The target was a bacterial 1-acyl-sn-glycerol-3-phosphate acyltransferase, an enzyme of the family that makes phosphatidic acid by adding an acyl chain to lysophosphatidic acid. The sequence used may be only one domain of it.

Target sequence: MTLTSHIIVLLAKMFSGFTVRWVDCQPDTCQRIYFANHTSHLDAVVLWSALPHEIRSLTRPVAAKDYWTGSWFKEHIARSFNALLIDRKEIKVHKSPIDIMIRQMGDLYSLIVFPEGSRSAGEEMSDFKSGLYYLGKKRPDLELVPVYIENLNRILPRGEVLPVPLLSCITIGAPIFLETGEPKADFLRRARQAVLQLKEV

The starting binder was a nanobody of 114 residues, numbered here sequentially along the chain.

Starting binder sequence: QVQLVESGGGLVQAGGSLRLSCAASGSISYIYTMGWYRQAPGKQRELVAAIYGDGNIEYADSVKGRFTLSRDNAKNTVYLQMNSLKPEDTAVYYCNVDSEDEYWGQGTQVTVSS

Predicted structure:
Amino acid sequence: MTLTSHIIVLLAKMFSGFTVRWVDCQPDTCQRIYFANHTSHLDAVVLWSALPHEIRSLTRPVAAKDYWTGSWFKEHIARSFNALLIDRKEIKVHKSPIDIMIRQMGDLYSLIVFPEGSRSAGEEMSDFKSGLYYLGKKRPDLELVPVYIENLNRILPRGEVLPVPLLSCITIGAPIFLETGEPKADFLRRARQAVLQLKEV
Amino acid sequence: QVQLVESGGGLVQAGGSLRLSCAASGSISYIYTMGWYRQAPGKQRELVAAIYGDGNIEYADSVKGRFTLSRDNAKNTVYLQMNSLKPEDTAVYYCNVDSEDEYWGQGTQVTVSS
Repeated sequence: MTLTSHIIVLLAKMFSGFTVRWVDCQPDTCQRIYFANHTSHLDAVVLWSALPHEIRSLTRPVAAKDYWTGSWFKEHIARSFNALLIDRKEIKVHKSPIDIMIRQMGDLYSLIVFPEGSRSAGEEMSDFKSGLYYLGKKRPDLELVPVYIENLNRILPRGEVLPVPLLSCITIGAPIFLETGEPKADFLRRARQAVLQLKEV
Repeated sequence: QVQLVESGGGLVQAGGSLRLSCAASGSISYIYTMGWYRQAPGKQRELVAAIYGDGNIEYADSVKGRFTLSRDNAKNTVYLQMNSLKPEDTAVYYCNVDSEDEYWGQGTQVTVSS
């Protein structure tokens, strides 16, 4: 697959329409952690772009540094959407990605995270990995804001490679918090359910 | 691929002491927490003690002051020193390592006779 083909696919997806809805949640510049399901390469860009510009400028999608460095073009894109890049070389046994996120968000930045850990292969949302729980433990003061991302143009007829406009519906729901004494497994299920419930709104 | 090697369980009289050990090995990129859970017959698995990456330790209220969790960072090993043991502490004790994925040991039986 050529570089030109990758650029065309990216541009087609960047020109996709999207609808954003705030349900029982108001746009706010306060620090938040937006957590969303993950089914598409573009989910981070789509969600980040859907935020009002004041919020967007204070919001950093979390991404792996390895993927977004190595060429000038990828680095330019990562800077353009304000990515918080996690460098695997900085991760140590007792210095987790969460410790890096907490340090880099400071008192200012909100984050976008995808607690499934990878893109879902099927229609069903995967169980959430532990990272979201530890973000809540380290910053119990922050609103954890569930987001459901639905990509409406998931299947092309007959497998053809045509640039079809992607439509994404983004639903941003009521904030949650990690409750005092809440077991990790219970919290992660509750957080997952908070995202799933937004599919039906 | 993380492997957990547990040791130190057994039978002890009330008031006695045991020391549990759990070593984590394999391809470990990072650890959120390491610690111990226990499960008595007919009860749910409950936290006993866990140490976080920043060194903070969480204890269950029922074991505070009697149990001490410690960690050897160089060996990725946690130790649970259990003193003043009571019959209520009788359970299977499971090592737990929370990382990119969550890992559980096979469990070690601790039995405290009255």

Every structure and every outcome below was computed by a prediction model; they are plausible estimates, and nothing was measured.

The modelled site was a target loop, I91 to S96, with helical residues on either side, and it was rich in positive charge. The binder's CDR1 lay along the loop: I28, Y30 and I31 touched V93, and S29 and I31 made backbone hydrogen bonds with it. Y32 reached S96, I98, S130, G131 and Y134, while T33 hydrogen-bonded to Y134. In CDR2, Y52 lay against Y134 and K137, D54 formed a salt bridge with K138, and E58 formed one with K137. In CDR3, D98 and E102 paired with K184 and D101 with K129. Framework residues R71 and N73 hydrogen-bonded to H94.

The first variant carried two CDR1 edits, Y30R and I31T. It ranked far worse than the starting design, which remained the working design. Y30 had touched I91, V93, S96 and P97, and I31 had met V93 through both its side chain and its backbone. The model gave no trustworthy placement for either new residue, so no new contacts could be read. Arginine's positive charge probably suited this lysine-rich surface poorly, though the pair did not separate its effect from that of I31T.

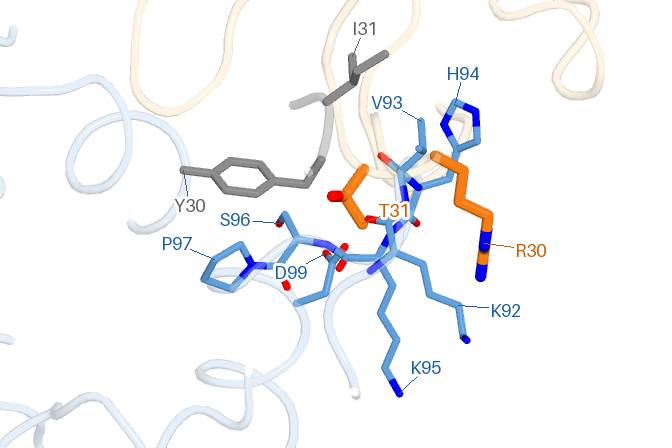
Close-up of Y30R and I31T, laid onto the earlier design's pose, with old side chains gray, new ones orange and target residues, including V93, S96 and P97, blue. Throughout, dashed lines are the polar contacts of just the one model drawn; some don't hold up in repeat predictions, and the text doesn't count them.

Next came a single CDR2 edit, D54W. Computed binding went down, and the working design stood. D54 had held K138 by a salt bridge; W54 instead spread over I98, D99, Y134 and K138. Elsewhere, Y30 and Y32 lost S96, and I31 lost its backbone hydrogen bond with V93. The likely reason is that the new aromatic surface did not repay the lost charge pair and the loosened CDR1 contacts.

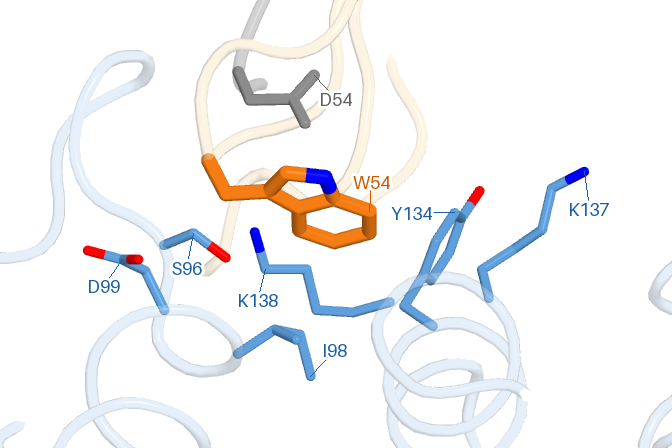
Close-up of D54W with target residues S96, I98, D99, Y134, K137 and K138.

The next variant changed one CDR1 residue, Y32S. It was expected to be a far weaker binder, and the working design was kept. Y32 had touched five target residues, S96, I98, S130, G131 and Y134. S32 could not be placed with confidence. Serine is small and has no aromatic ring, so it probably could not fill the space tyrosine had occupied.

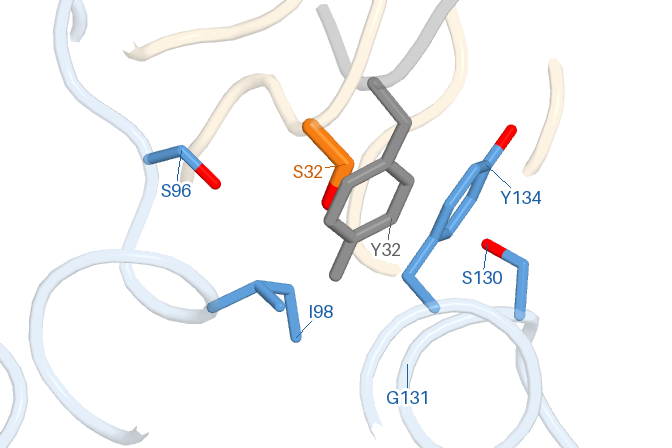
Close-up of Y32S with target residues S96, I98, S130, G131 and Y134.

Two CDR1 edits, I31V and T33L, were then made together. The variant ranked lower, so neither was carried forward. V31 still touched V93 but lost the backbone hydrogen bond, and L33 still touched Y134 but lost the hydrogen bond T33 had made to it. The whole pose shifted: Y30 picked up R88, Y32 exchanged S96 for P97, R71 lost its hydrogen bond to H94, and D54 came near the target's D99, which has the same charge. Leucine cannot hydrogen-bond through its side chain, which may account for part of the drop, but the edits were not separated.

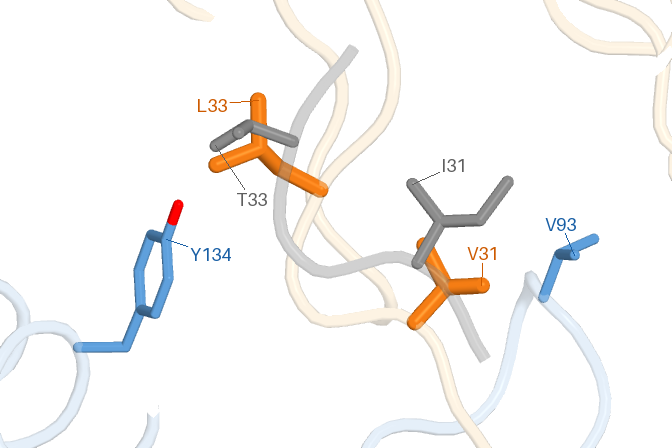
Close-up of I31V and T33L with target residues V93 and Y134.

The following pair was T33S in CDR1 and G53S in CDR2. It was predicted to boost binding, and both edits entered the working design. S33 kept the hydrogen bond and the contact with Y134 that T33 had made. G53 had only come near H94, whereas S53 touched K95 and hydrogen-bonded to S96 and D99. I31 also gained a backbone hydrogen bond with K95, and E100 a salt bridge with R88, while R71 and N73 lost their hydrogen bonds to H94. Serine's small polar side chain probably helped at position 53, where glycine had none to offer, but the credit belongs to the pair.

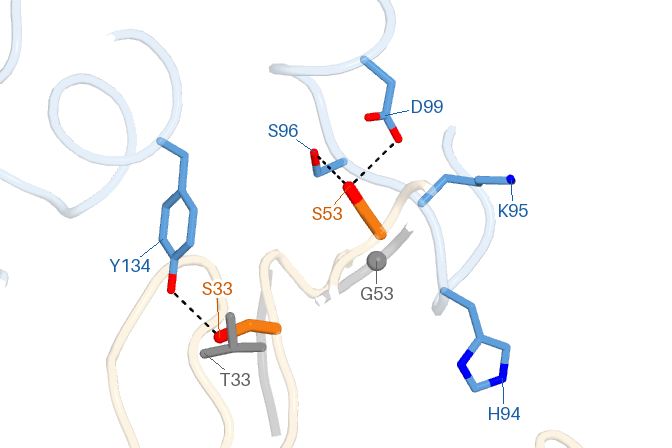
Close-up of T33S and G53S with target residues H94, K95, S96, D99 and Y134.

Y32S was tried again on this new background. It ranked worse once more, and Y32 stayed. This time S32 was placed, but it touched only Y134, without the S96, I98, S130 and G131 contacts of the tyrosine. I31 lost its backbone hydrogen bond with K95, and S53 lost its contacts with K95 and S96. The smaller side chain again seems the likeliest cause.

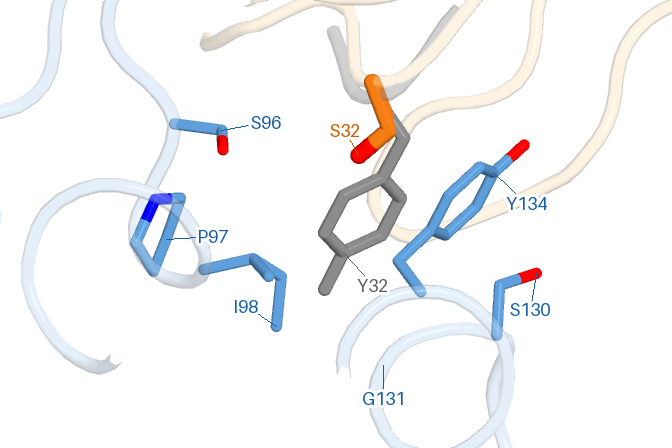
Close-up of Y32S on the newer background, with target residues S96, P97, I98, S130, G131 and Y134.

In CDR3, S99N and E102W were combined. The prediction fell far below the working design, which did not change. S99 had merely come close to S130, while E102 had held K184 by a salt bridge. Neither replacement received a dependable position. Tryptophan carries no charge to pair with K184, a plausible part of the loss, though S99N may have contributed.

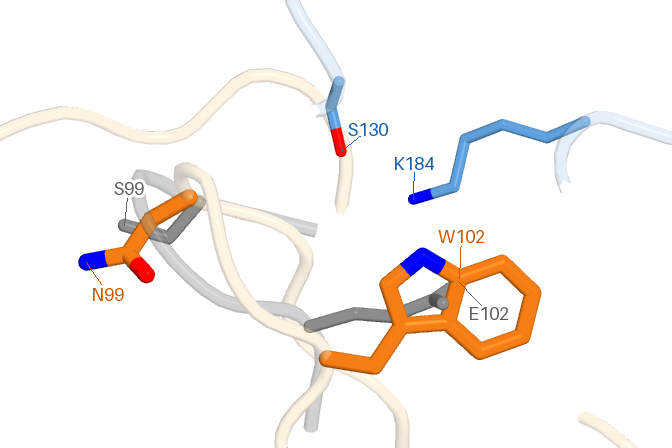
Close-up of S99N and E102W with target residues S130 and K184.

The CDR3 edit D101V followed. It was predicted to diminish binding, and D101 was retained. The aspartate had formed a salt bridge with K129; V101 only lingered near that lysine. I31 also lost its backbone hydrogen bond with K95, and S53 its contact there. An uncharged valine cannot replace the charge pairing, which probably explains the result.

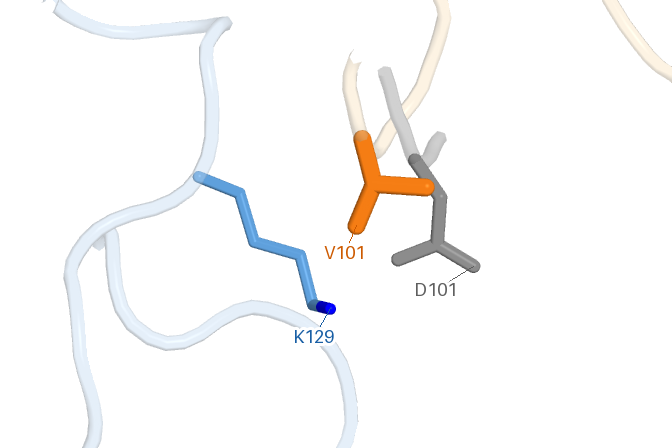
Close-up of D101V with target residue K129.

D54W then returned, now alongside S33 and S53. Computed binding went up, and W54 joined the working design. The salt bridge with K138 was gone, as before, but W54 rested on Y134, K137 and K138. There were costs elsewhere: I31 and S53 lost contacts with K95, and D98 lost its hydrogen bond to S130. The broad aromatic ring probably found useful contact with Y134 and the lysine side chains. The same edit had ranked worse on the starting design, so its value appeared to depend on the background; the contacts do not show exactly why.

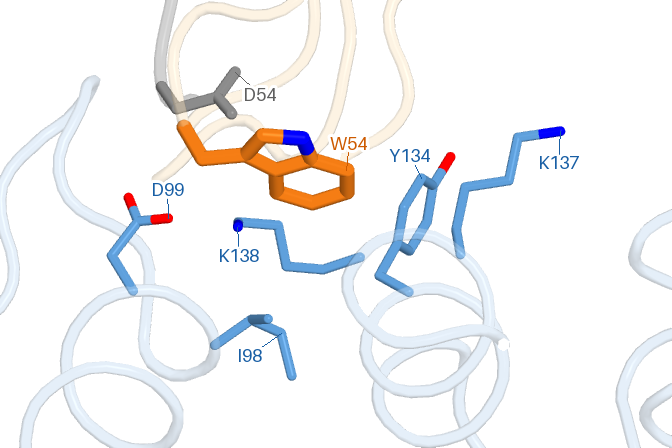
Close-up of D54W on the newer background, with target residues I98, D99, Y134, K137 and K138.

The next variant changed the new serine in CDR2, S53I. It ranked far worse, and S53 was kept. S53 had hydrogen-bonded to S96 and D99; I53 made only faint contact with both. D98 regained S130 and D101 regained K129, but I31 lost V93 and Y32 lost S96. Isoleucine's side chain cannot hydrogen-bond, a likely reason for the large fall.

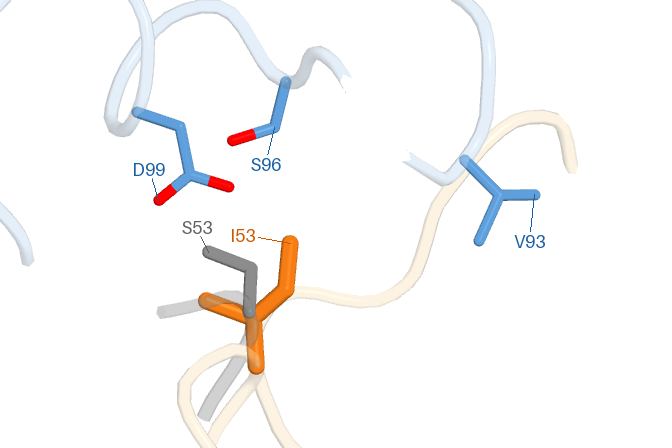
Close-up of S53I with target residues V93, S96 and D99.

Y32G in CDR1 was paired with D98E in CDR3. The result was a much weaker predicted binder, so the working design held. Y32 had touched S96, I98, S130 and Y134; D98 had hydrogen-bonded to Y134 and formed a salt bridge with K184. Neither new residue was confidently placed. Glycine has no side chain with which to replace tyrosine's contacts. Glutamate keeps the charge but is longer, and its own effect could not be isolated.

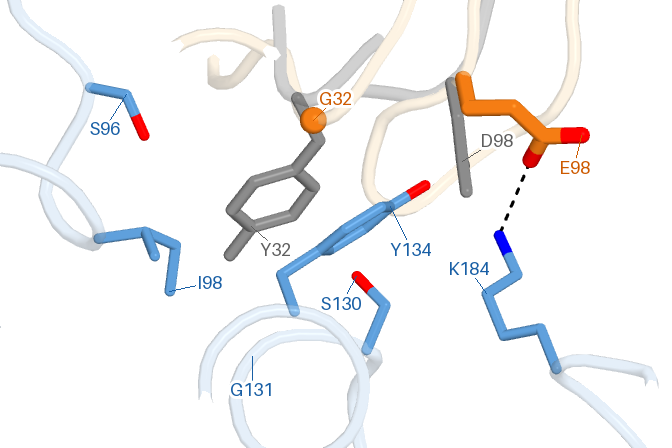
Close-up of Y32G and D98E with target residues S96, I98, S130, G131, Y134 and K184.

I31V was next combined with W54L. Computed binding dropped sharply, and neither edit was kept. V31 preserved both the backbone hydrogen bond and the contact with V93. L54, however, lost Y134 and K137, touching D99 and K138 instead, while R71 regained its hydrogen bond to H94. Leucine's smaller, non-aromatic side chain may explain the loss, though the pair leaves that unproven.

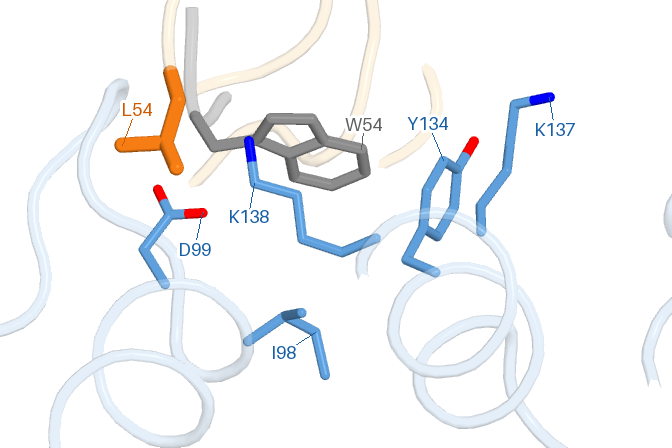
Close-up of W54L with target residues I98, D99, Y134, K137 and K138.

Then S29L in CDR1 and S53T in CDR2 were made together. The variant ranked far lower, and both serines stayed. L29 rested on I91, where S29 had made only marginal contact with I91, K92 and V93. T53 kept the hydrogen bonds to S96 and D99 and touched both residues more fully, and W54 gained I98. The losses were modest: R71 and N76 let go of H94. These contacts do not explain so large a drop.

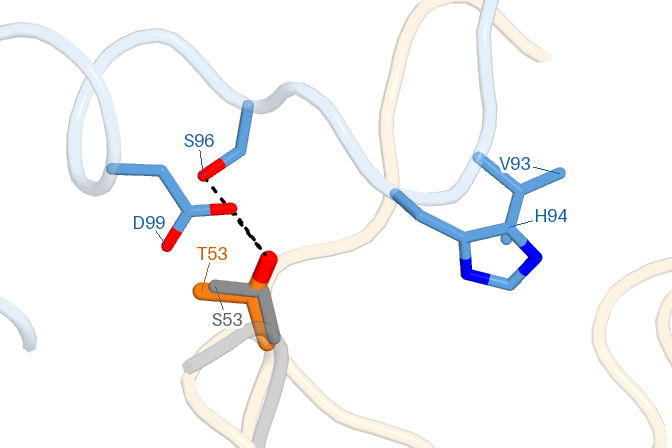
Close-up of S53T with target residues V93, H94, S96 and D99.

I31T was then tested by itself. It was expected to be a stronger binder, and T31 entered the working design. I31 had touched V93 and shared a backbone hydrogen bond with it. T31 kept that bond, added another backbone hydrogen bond with K95, and used its side chain to hydrogen-bond to the backbone of V93. Y30 gained R88, and Y32 gained P97 and G131, while R71 and N76 lost contacts with H94. Threonine's polar side chain, able to hydrogen-bond where isoleucine's could not, probably suited the exposed loop backbone.

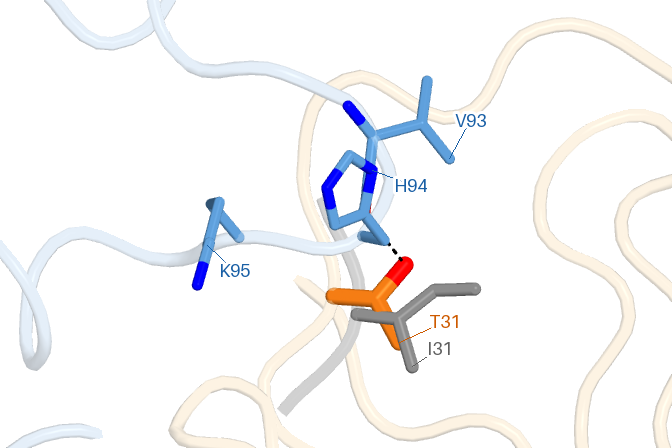
Close-up of I31T with target residues V93, H94 and K95.

The last variant joined Y30W in CDR1 to D98N in CDR3. It ranked far worse, leaving the working design unchanged. W30 kept I91 and P97 but lost the R88 and S96 contacts of Y30. N98 still hydrogen-bonded to Y134 and K184, but the salt bridge with K184 was gone, as was the hydrogen bond to S130. Removing the negative charge beside a lysine probably hurt, though the share due to Y30W is unknown.

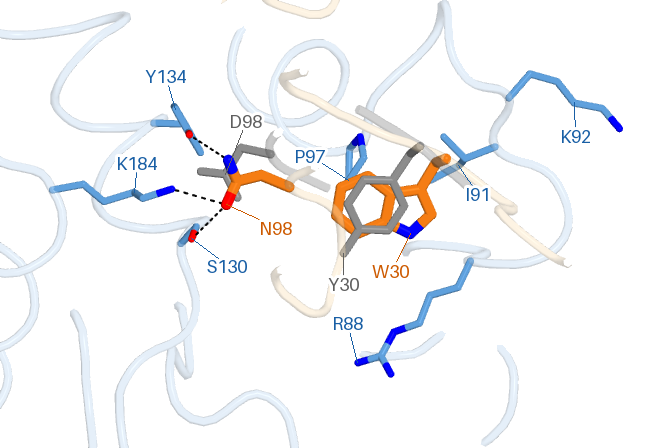
Close-up of Y30W and D98N with target residues R88, I91, K92, P97, S130, Y134 and K184.

The overall best was therefore the working design carrying I31T, T33S, G53S and D54W, which ranked far better than the start.

Final binder sequence: QVQLVESGGGLVQAGGSLRLSCAASGSISYTYSMGWYRQAPGKQRELVAAIYSWGNIEYADSVKGRFTLSRDNAKNTVYLQMNSLKPEDTAVYYCNVDSEDEYWGQGTQVTVSS

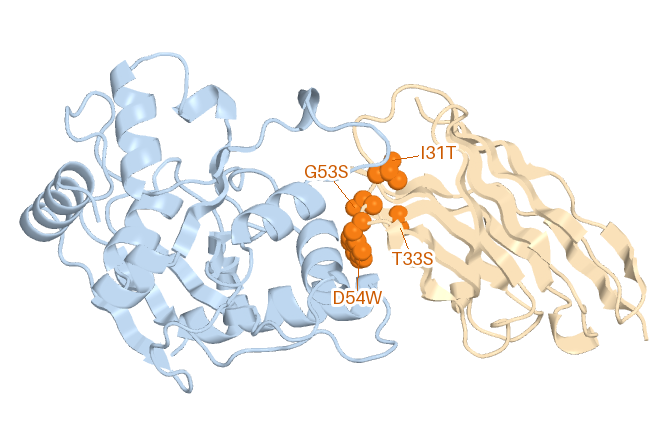
The whole final complex, with the target pale blue, the binder pale orange and the side chains that differ from the start shown as orange spheres.

Taken together, the predictions favor a binder that meets this target's loop with polar groups, its Y134 region with aromatic rings, and its lysines with acids. Position 32 has the clearest support: tyrosine touched S96, P97, I98, S130, G131 and Y134, and serine alone ranked worse on two backgrounds. At 31, threonine was favored over isoleucine once the other changes were in place. At 53, a serine that hydrogen-bonds to S96 and D99 was favored; isoleucine ranked far worse, and threonine did too, though only alongside S29L. Serine at 33 kept the Y134 hydrogen bond, but its own benefit was never isolated. Tryptophan at 54 was favored only after S33 and S53 were present.

Acids are worth keeping at 98 and 102, facing K184, and at 101, near K129, although only D101 was tested alone. Tyrosine at 30 is the cautious choice, since arginine and tryptophan both appeared in losing pairs. The main things to avoid are shrinking Y32, putting a greasy side chain at 53, and giving up negative charge opposite the lysines without new contacts to pay for it.